The binder in this exercise covers a surface of cold shock-like protein CspA, from Pseudomonadota, made up of β-strands bearing aromatic side chains, a short helix, neighbouring loops and part of the C-terminal tail. It is an antibody Fv with a heavy chain (HC) and a light chain (LC), each numbered sequentially rather than by an antibody scheme. Nothing here is measured: structures and binding effects alike are computed predictions.

Target sequence: MPTGTVKWFNDAKGFGFIQPDGGGPDAFAHFSAIEGEGFKSLKEGARVSFELNNGAKGLMATHILAERSAALPAQAAQDSPGPVT

Starting design: VH: EVQLQESGPSLVKPSQTLSLTCSVTGDSITRLDWSWIRKFPGNKLEYMGYIDTSGSTYYHPSLKSRISITRDTSKNQYYLQLNSVTTEDTATYYCARGKGAYWGQGTSVTVSS VL: DIVLTQSPATLSVTPGDSVSLSCRASQSVDYILHWYQQKSHESPRLLIKYADIRESGIPSRFSGSGSGTDFTLSINSVETEDFGMYFCQQLWTLPFTFGGGTKLEIK

Co-folded model of the target and the binder:
């Protein structure tokens, strides 16, 4: 499963871009492709897993699963596996 | 293999509440979003709403006042409740994985006196 | 709400013909447009996602094209198993909406 980091995401427009870990072009991310908790949005710098699709219009990310920030009452520490899927 | 199966009454009287169950096997309902979609007579499809991995929901604005989507993670089931039904709610109701990636078999519901 | 208009409503063809089905949006949906097939007594099946990406397991005779407001589903050399209803769906903005469908039937 490809992984990457959210480069940016515009909540008002409902889309943004993910930088794949292996390098290469940024992948387009639309809110309709986001799975997971809460409002369908991505935070800049968030770690995500996704499917990568190469269409005529460039790379598109689908089945995007974003890292959940506070899965437990206490915040997941940097050393906790909880913040990373 | 993921399977989705709708169940519930095939006949509901006007003004009553329609309650449907989607039983999911082959995947956990906490891993992805799960949708309800209905198909009216005449082949019109309407996206009713979804429940996400945390149990939060989205509802179609025209249904917001009378729809509820819930889940029971221990049974791996999620539910549709539609209050105050009319004959206009007669349709085939589908549960679906994600926002339409894979659909259940559908259950036909008639609203009639 | 974004209205999707599918045309023609019915398309009668002989197996082996190549066909194109149209989906037109009332406003731009970029390329966030899916195509579904529904045969008699079956549930809908996702064919094409995001305008031109074939879902896994879908035969290569199905292809999609278009962006913005005009989209096309093409079936190269229709097979007897392809007859049924075809729906487009936009997921660009909520509420997600479907087209009214095109019935592909044997001539």
């Amino acid at each position: 499963m490809p992984t990457g980091t959210v480069k940016w995401f515009n909540d008002a427009k409902g889309f943004g871009f993910i930088q794949p870990d292996g390098g290469g072009p940024d992948a387009f991310a639309h809110f309709s492709a986001i799975e997971g908790e809460g409002f369908k949005s991505l935070k800049e710098g968030a770690r995500v897993s996704f499917e990568l699709n190469n269409g005529a219009k460039g790379l598109m990310a689908t089945h995007i699963l974003a890292e959940r920030s506070a899965a437990l009452p206490a915040q997941a520490a940097q050393d906790s596996p909880g913040p990373v899927t | 293999e993921v399977q989705l199966q709708e169940s519930g009454p095939s006949l509901v009287k006007p003004s009553q509440t329609l309650s449907l169950t989607c039983s999911v096997t082959g995947d956990s309902i906490t891993r992805l979003d799960w949708s309800w979609i209905r198909k009216f007579p005449g082949n019109k499809l309407e996206y009713m709403g979804y429940i996400d991995t945390s149990g939060s929901t989205y509802y179609h604005p025209s249904l917001k006042s009378r729809i509820s989507i819930t889940r029971d993670t221990s049974k791996n089931q999620y539910y549709l409740q539609l209050n105050s039904v009319t004959t206009e709610d007669t349709a085939t109701y589908y549960c679906a994985r994600g926002k339409g990636a894979y659909w259940g078999q559908g259950t036909s519901v008639t609203v009639s006196s | 709400d974004i209205v999707l208009t599918q045309s023609p409503a019915t398309l009668s063809v002989t197996p082996g013909d190549s066909v194109s089905l149209s989906c037109r949006a009332s406003q731009s949906v970029d390329y966030i447009l899916h195509w579904y097939q529904q045969k008699s007594h079956e549930s809908p099946r996702l064919l094409i996602k995001y305008a031109d990406i074939r879902e896994s397991g879908i035969p290569s005779r199905f292809s999609g094209s278009g962006s913005g407001t005009d989209f096309t589903l093409s079936i190269n050399s229709v097979e007897t198993e392809d007859f049924g209803m075809y729906f487009c769906q936009q997921l660009w903005t909520l509420p997600f909406t479907f087209g009214g469908g095109t019935k592909l039937e044997i001539k």

Each step edits the working design, meaning the best so far. At the outset this is the starting design, which has no reliable modelled placement on the target.

Q: Step 1 makes HC T53A and LC L91D. What is the predicted effect?

A: It is negative, and the starting design stays. CDR-H2 loses a hydroxyl, while CDR-L3 trades a hydrophobic side chain for a charge. The complex is uncertain before and after, so no contact can explain the result.

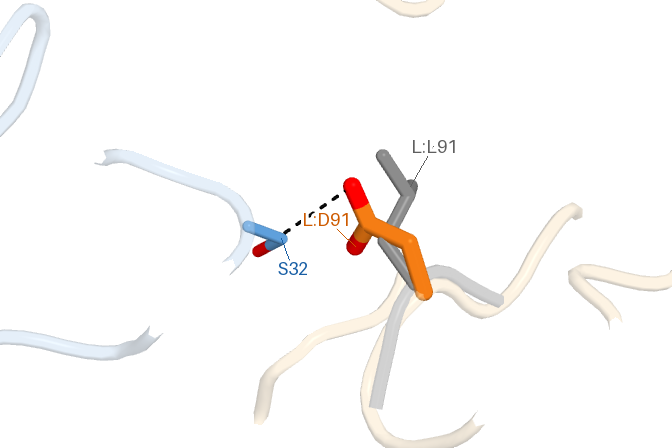
LC L91D is shown near target S32, with the old side chain gray, the new one orange and target residues blue. Each close-up shows one of several predicted models, with close polar atoms joined by dashes; the discussion ignores those that don't recur across predictions.

Q: How does HC Y50H with LC D52G fare in step 2?

A: Predicted affinity falls, so the pair is dropped. It shrinks an aromatic ring in CDR-H2 and removes a carboxylate from CDR-L2, and the binder's position remains unresolved.

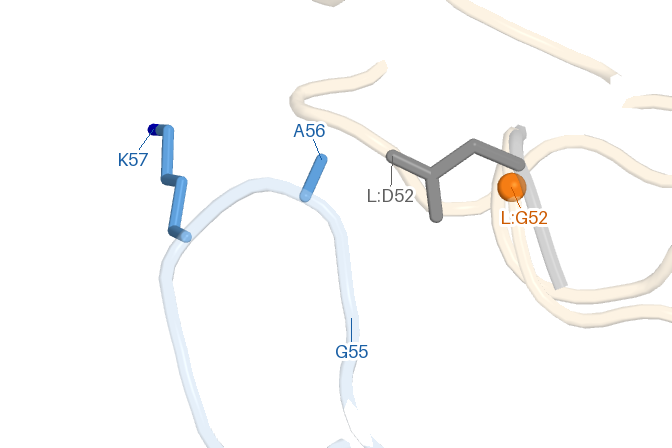
LC D52G is shown with target G55, A56 and K57.

Q: What comes of HC T53I and LC Y31E in step 3?

A: They are predicted to impair binding and are set aside. CDR-H2 becomes more hydrophobic, and an acid replaces a ring in CDR-L1. Without a dependable model, neither can be singled out.

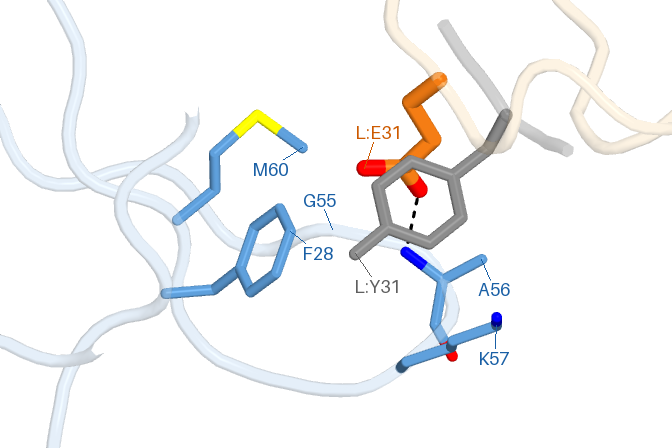
LC Y31E appears beside target F28, G55, A56, K57 and M60.

Q: Step 4 puts two edits in CDR-L2, LC Y50W/D52T. What happens?

A: Predicted binding is reduced, and the working design is unchanged. The larger ring and neutral hydroxyl yield no trustworthy contacts to interpret.

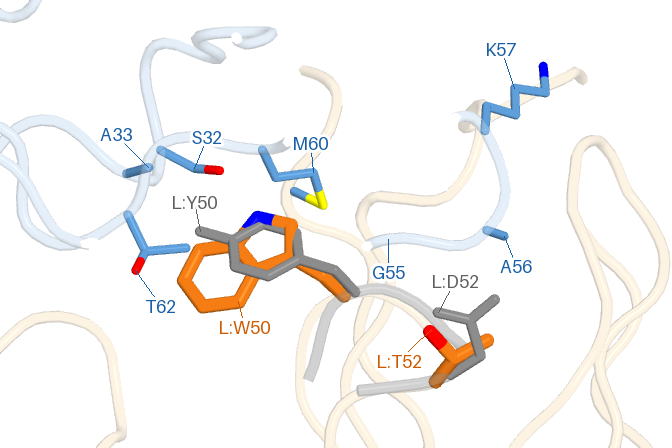
LC Y50W/D52T is shown among target residues including S32, K57, M60 and T62.

Q: What if step 5 pairs HC T53I with LC L94R?

A: The predicted effect is negative, and neither edit is kept. This time the CDR-H2 isoleucine comes with a long, positive side chain in CDR-L3, but the binder still finds no definite site.

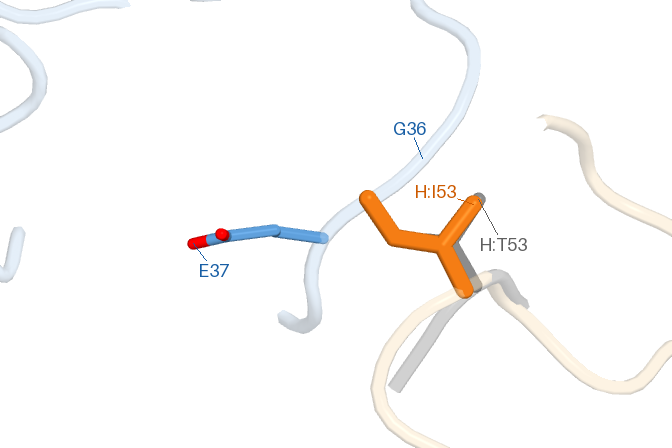
HC T53I is drawn with target G36 and E37.

Q: How does LC Y50M/F96Y do in step 6?

A: It is predicted to diminish binding and is discarded. A flexible side chain replaces a CDR-L2 ring, and a CDR-L3 ring gains a hydroxyl. The placement is too doubtful to suggest a cause.

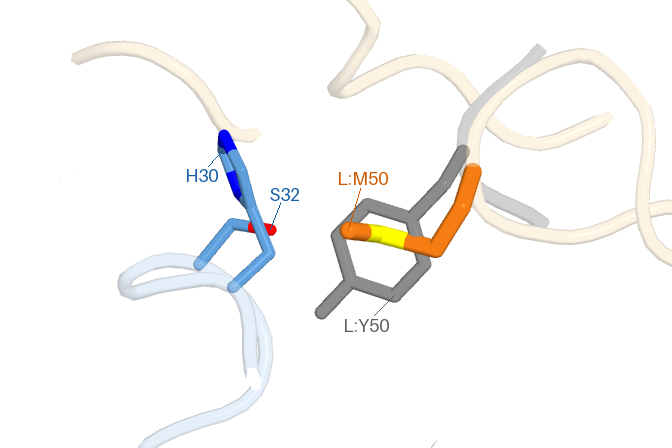
LC Y50M is shown near target H30 and S32, with the old binder laid onto the new pose.

Q: Step 7 introduces HC D52Y and LC T93W. What follows?

A: Predicted affinity drops, so the starting design remains. Large aromatics can bury plenty of surface, but adding them to CDR-H2 and CDR-L3 produces no convincing complex here.

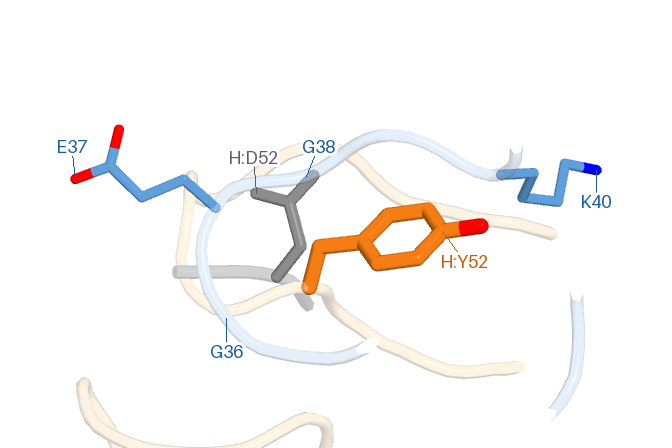
HC D52Y appears with target G36, E37, G38 and K40.

Q: What does LC Y50L/F96Y do in step 8?

A: This pair is predicted to impair binding and is left behind. It repeats step 6 with a branched hydrophobic residue at LC position 50, and again offers no reliable contacts.

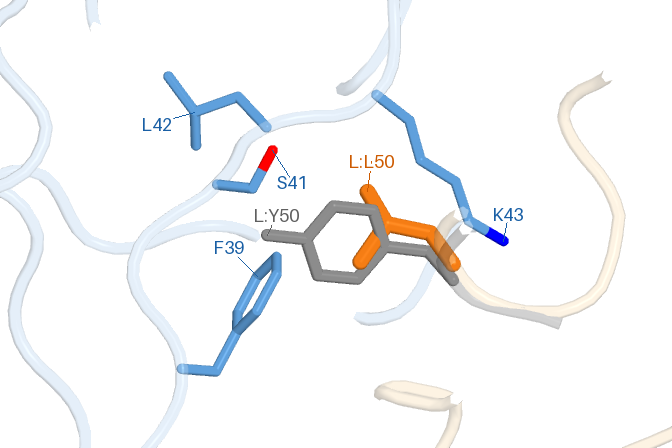
LC Y50L is drawn near target F39, S41, L42 and K43, with the old binder laid onto the new pose.

Q: Step 9 brings in two lysines, HC S54K and LC Y50K. With what result?

A: Predicted binding is reduced, and both are dropped. Extra positive charge in CDR-H2 and CDR-L2 leaves the orientation unsettled. Every replacement of LC Y50 so far has lost, though always alongside another edit.

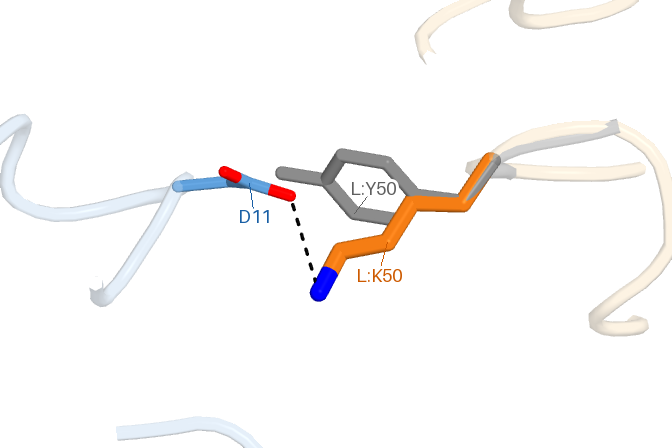
LC Y50K is shown near target D11, with the old binder laid onto the new pose.

Q: How do HC S54G and LC T93S fare in step 10?

A: They are predicted to improve binding, and both enter the working design. The model now places the binder well enough to read contacts. HC G54 in CDR-H2 just grazes target E37, and LC S93 in CDR-L3 rests against V84 in the target's tail.

Both edits make a residue smaller, and glycine also allows more backbone shapes. They may let the loops fit the surface more easily, although their separate contributions are unknown.

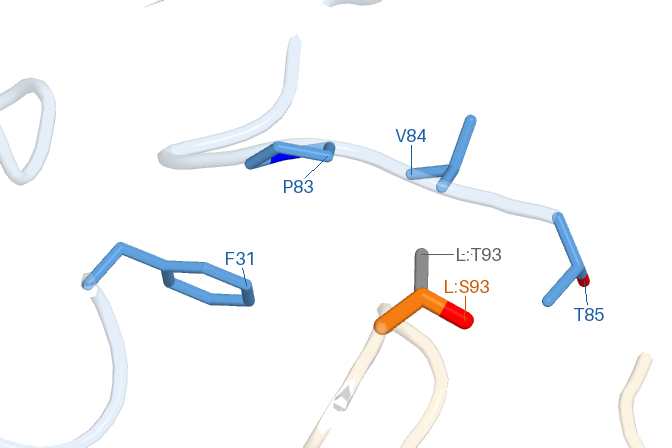
LC T93S is drawn with target F31, P83, V84 and T85, with the old binder laid onto the new pose.

Q: Step 11 changes CDR-H3 with HC G98S/A101D. What is the outcome?

A: Predicted affinity rises sharply, and the pair is carried forward. Neither old residue made a lasting contact with the target. Now HC S98 hydrogen-bonds to target E35, and HC D101 to target H63. A hydroxyl is a natural donor for a carboxylate, and an aspartate can accept a hydrogen bond from histidine.

Nearby, HC D33 in CDR-H1 gains packing against target E35 and a hydrogen bond to the backbone of target G36. HC K99 loses its hydrogen bond to the backbone of target I34, but also escapes a close approach to the like-charged target K40. LC S93 leaves target V84, so that contact seems dispensable. The gain plausibly comes from this whole polar rearrangement and cannot be assigned to one edit.

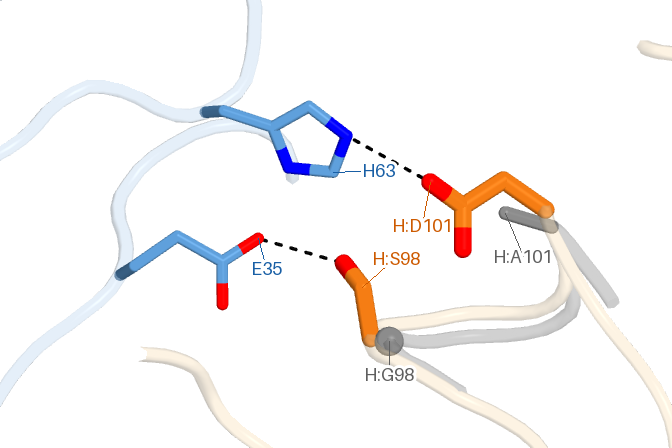
HC G98S/A101D is shown with target E35 and H63.

Q: What happens with LC D30I/Y31F, in CDR-L1, in step 12?

A: The pair is predicted to boost binding and joins the working design. LC D30 had a salt bridge with target K57, whereas I30 makes no consistent contact. LC Y31 lay against target K57, while F31 reaches target F28 and M60 as well.

LC I32 also gains packing on target F28, LC I53 meets target M60, and LC D52 takes over the salt bridge to target K57. The likely benefit is fuller coverage of a hydrophobic patch while the lysine keeps an acidic partner. The two edits are not tested separately.

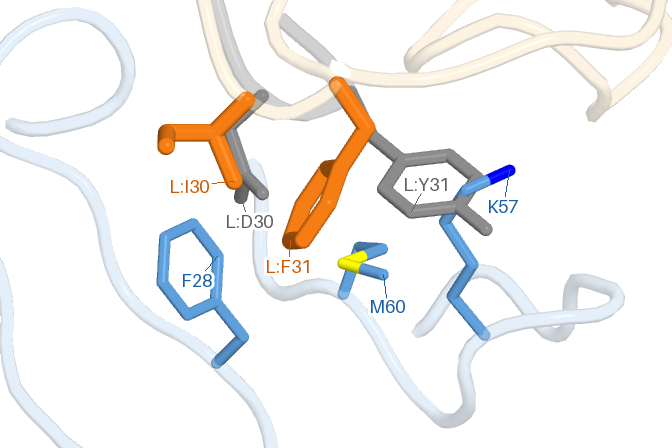
LC D30I/Y31F appears with target F28, K57 and M60.

Q: How does LC I53L/F96Y do in step 13?

A: Predicted binding is greatly reduced, and the working design stands. The edited positions keep their partners: LC residue 53 in CDR-L2 lies against target N53, N54, G55 and M60, and LC residue 96 against target F31 and S32.

The losses are elsewhere. LC D52 no longer packs against target A56 or hydrogen-bonds to its backbone, and the backbone of framework residue LC G66 loses its hydrogen bond to target K57. Different branching or the added hydroxyl may shift the light chain. Even conservative edits can disturb their neighbours.

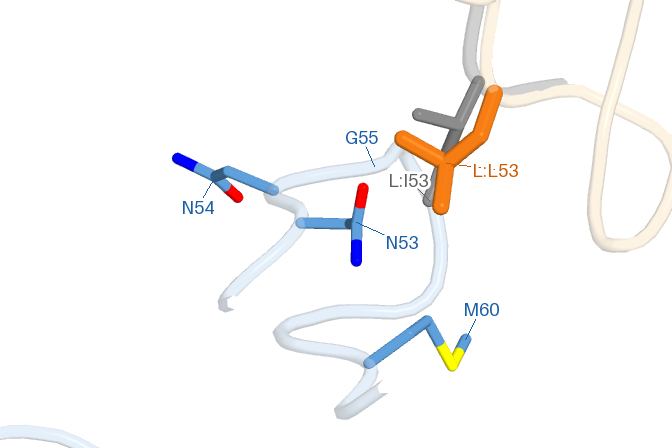
LC I53L is drawn with target N53, N54, G55 and M60.

Q: Step 14 combines HC S98G with LC F96M. What is predicted?

A: The predicted effect is strongly negative, so neither is kept. Glycine cannot supply the hydrogen bond from HC S98 to target E35, and HC D33 loses the contacts with target E35 and G36 that it gained in step 11.

LC F96 sat against target F31 and S32, but methionine only brushes S32. The backbone hydrogen bond from LC L91 to target S32 also disappears. Both chains lose contacts, so either edit or both could be responsible.

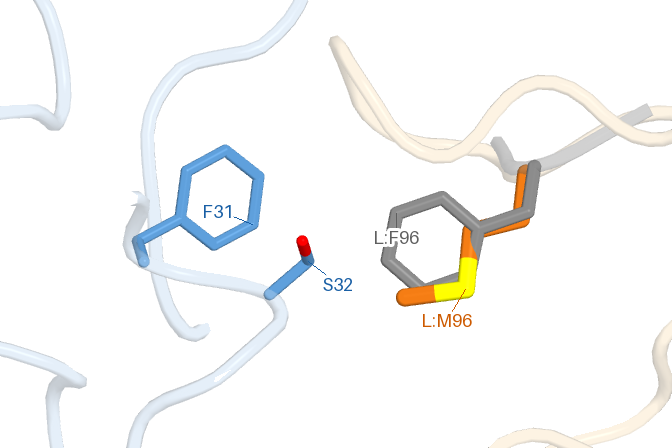
LC F96M is shown beside target F31 and S32.

Q: What does HC D52K/S98R do in step 15?

A: Predicted affinity falls steeply, and the pair is rejected. HC R98 looks attractive locally: in place of serine's hydrogen bond it forms a salt bridge with target E35, and it both touches and hydrogen-bonds to target H63. HC D52 lay against target G36 and E37 and hydrogen-bonded to the G38 backbone. K52 still touches target E37 but bonds to the G36 backbone instead.

Meanwhile HC D33 loses its packing on target E35 and its salt bridge with target K40, and HC Y50 loses contact with that lysine too. The two long, positive side chains may crowd the site or repel target K40, costing more than the new salt bridge provides.

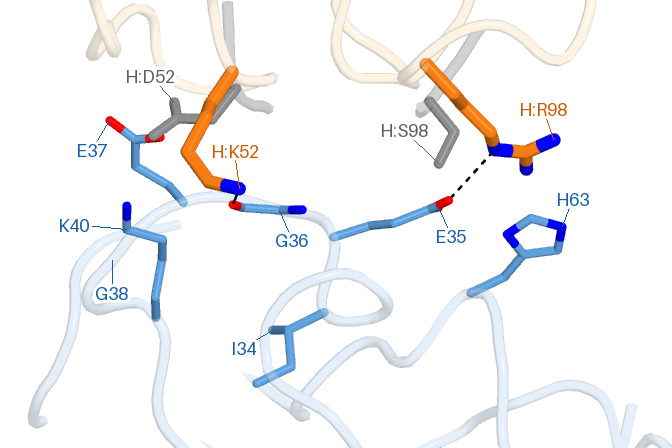
HC D52K/S98R is shown among target residues including E35, G36, E37, G38, K40 and H63.

The best design overall comes from step 12 and carries HC S54G/G98S/A101D and LC D30I/Y31F/T93S. Its predicted binding is far better than at the start, and its interface is modelled with confidence.

Final design: VH: EVQLQESGPSLVKPSQTLSLTCSVTGDSITRLDWSWIRKFPGNKLEYMGYIDTGGSTYYHPSLKSRISITRDTSKNQYYLQLNSVTTEDTATYYCARSKGDYWGQGTSVTVSS VL: DIVLTQSPATLSVTPGDSVSLSCRASQSVIFILHWYQQKSHESPRLLIKYADIRESGIPSRFSGSGSGTDFTLSINSVETEDFGMYFCQQLWSLPFTFGGGTKLEIK

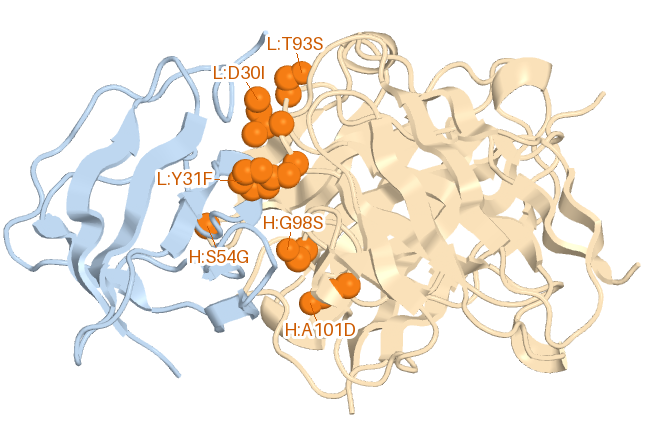
The whole final complex is shown with the target pale blue, the binder pale orange and side chains that differ from the start as orange spheres.

On the heavy chain, the predictions favor compact polar side chains. HC S98 and D101 pair with target E35 and H63, while HC D33, D52 and T53 bond to the target backbone from G36 to G38. HC D33 also pairs with target K40, and HC Y50 provides a ring against it.

On the light chain, they favor aromatic and branched hydrophobic residues: LC F31, I32, Y50 and I53 over target F28, M60 and their neighbours, and LC W92, L94 and F96 over target F15, H30 and F31. An acid at LC position 52 serves target K57, and the LC L91 backbone bonds to target H30 and S32.

They argue against long positive residues at HC positions 52 and 98, removing the HC S98 hydroxyl, and replacing LC I53 or F96, although each warning rests on paired edits. Against this target, a promising new contact is favored only if the surrounding network largely survives it.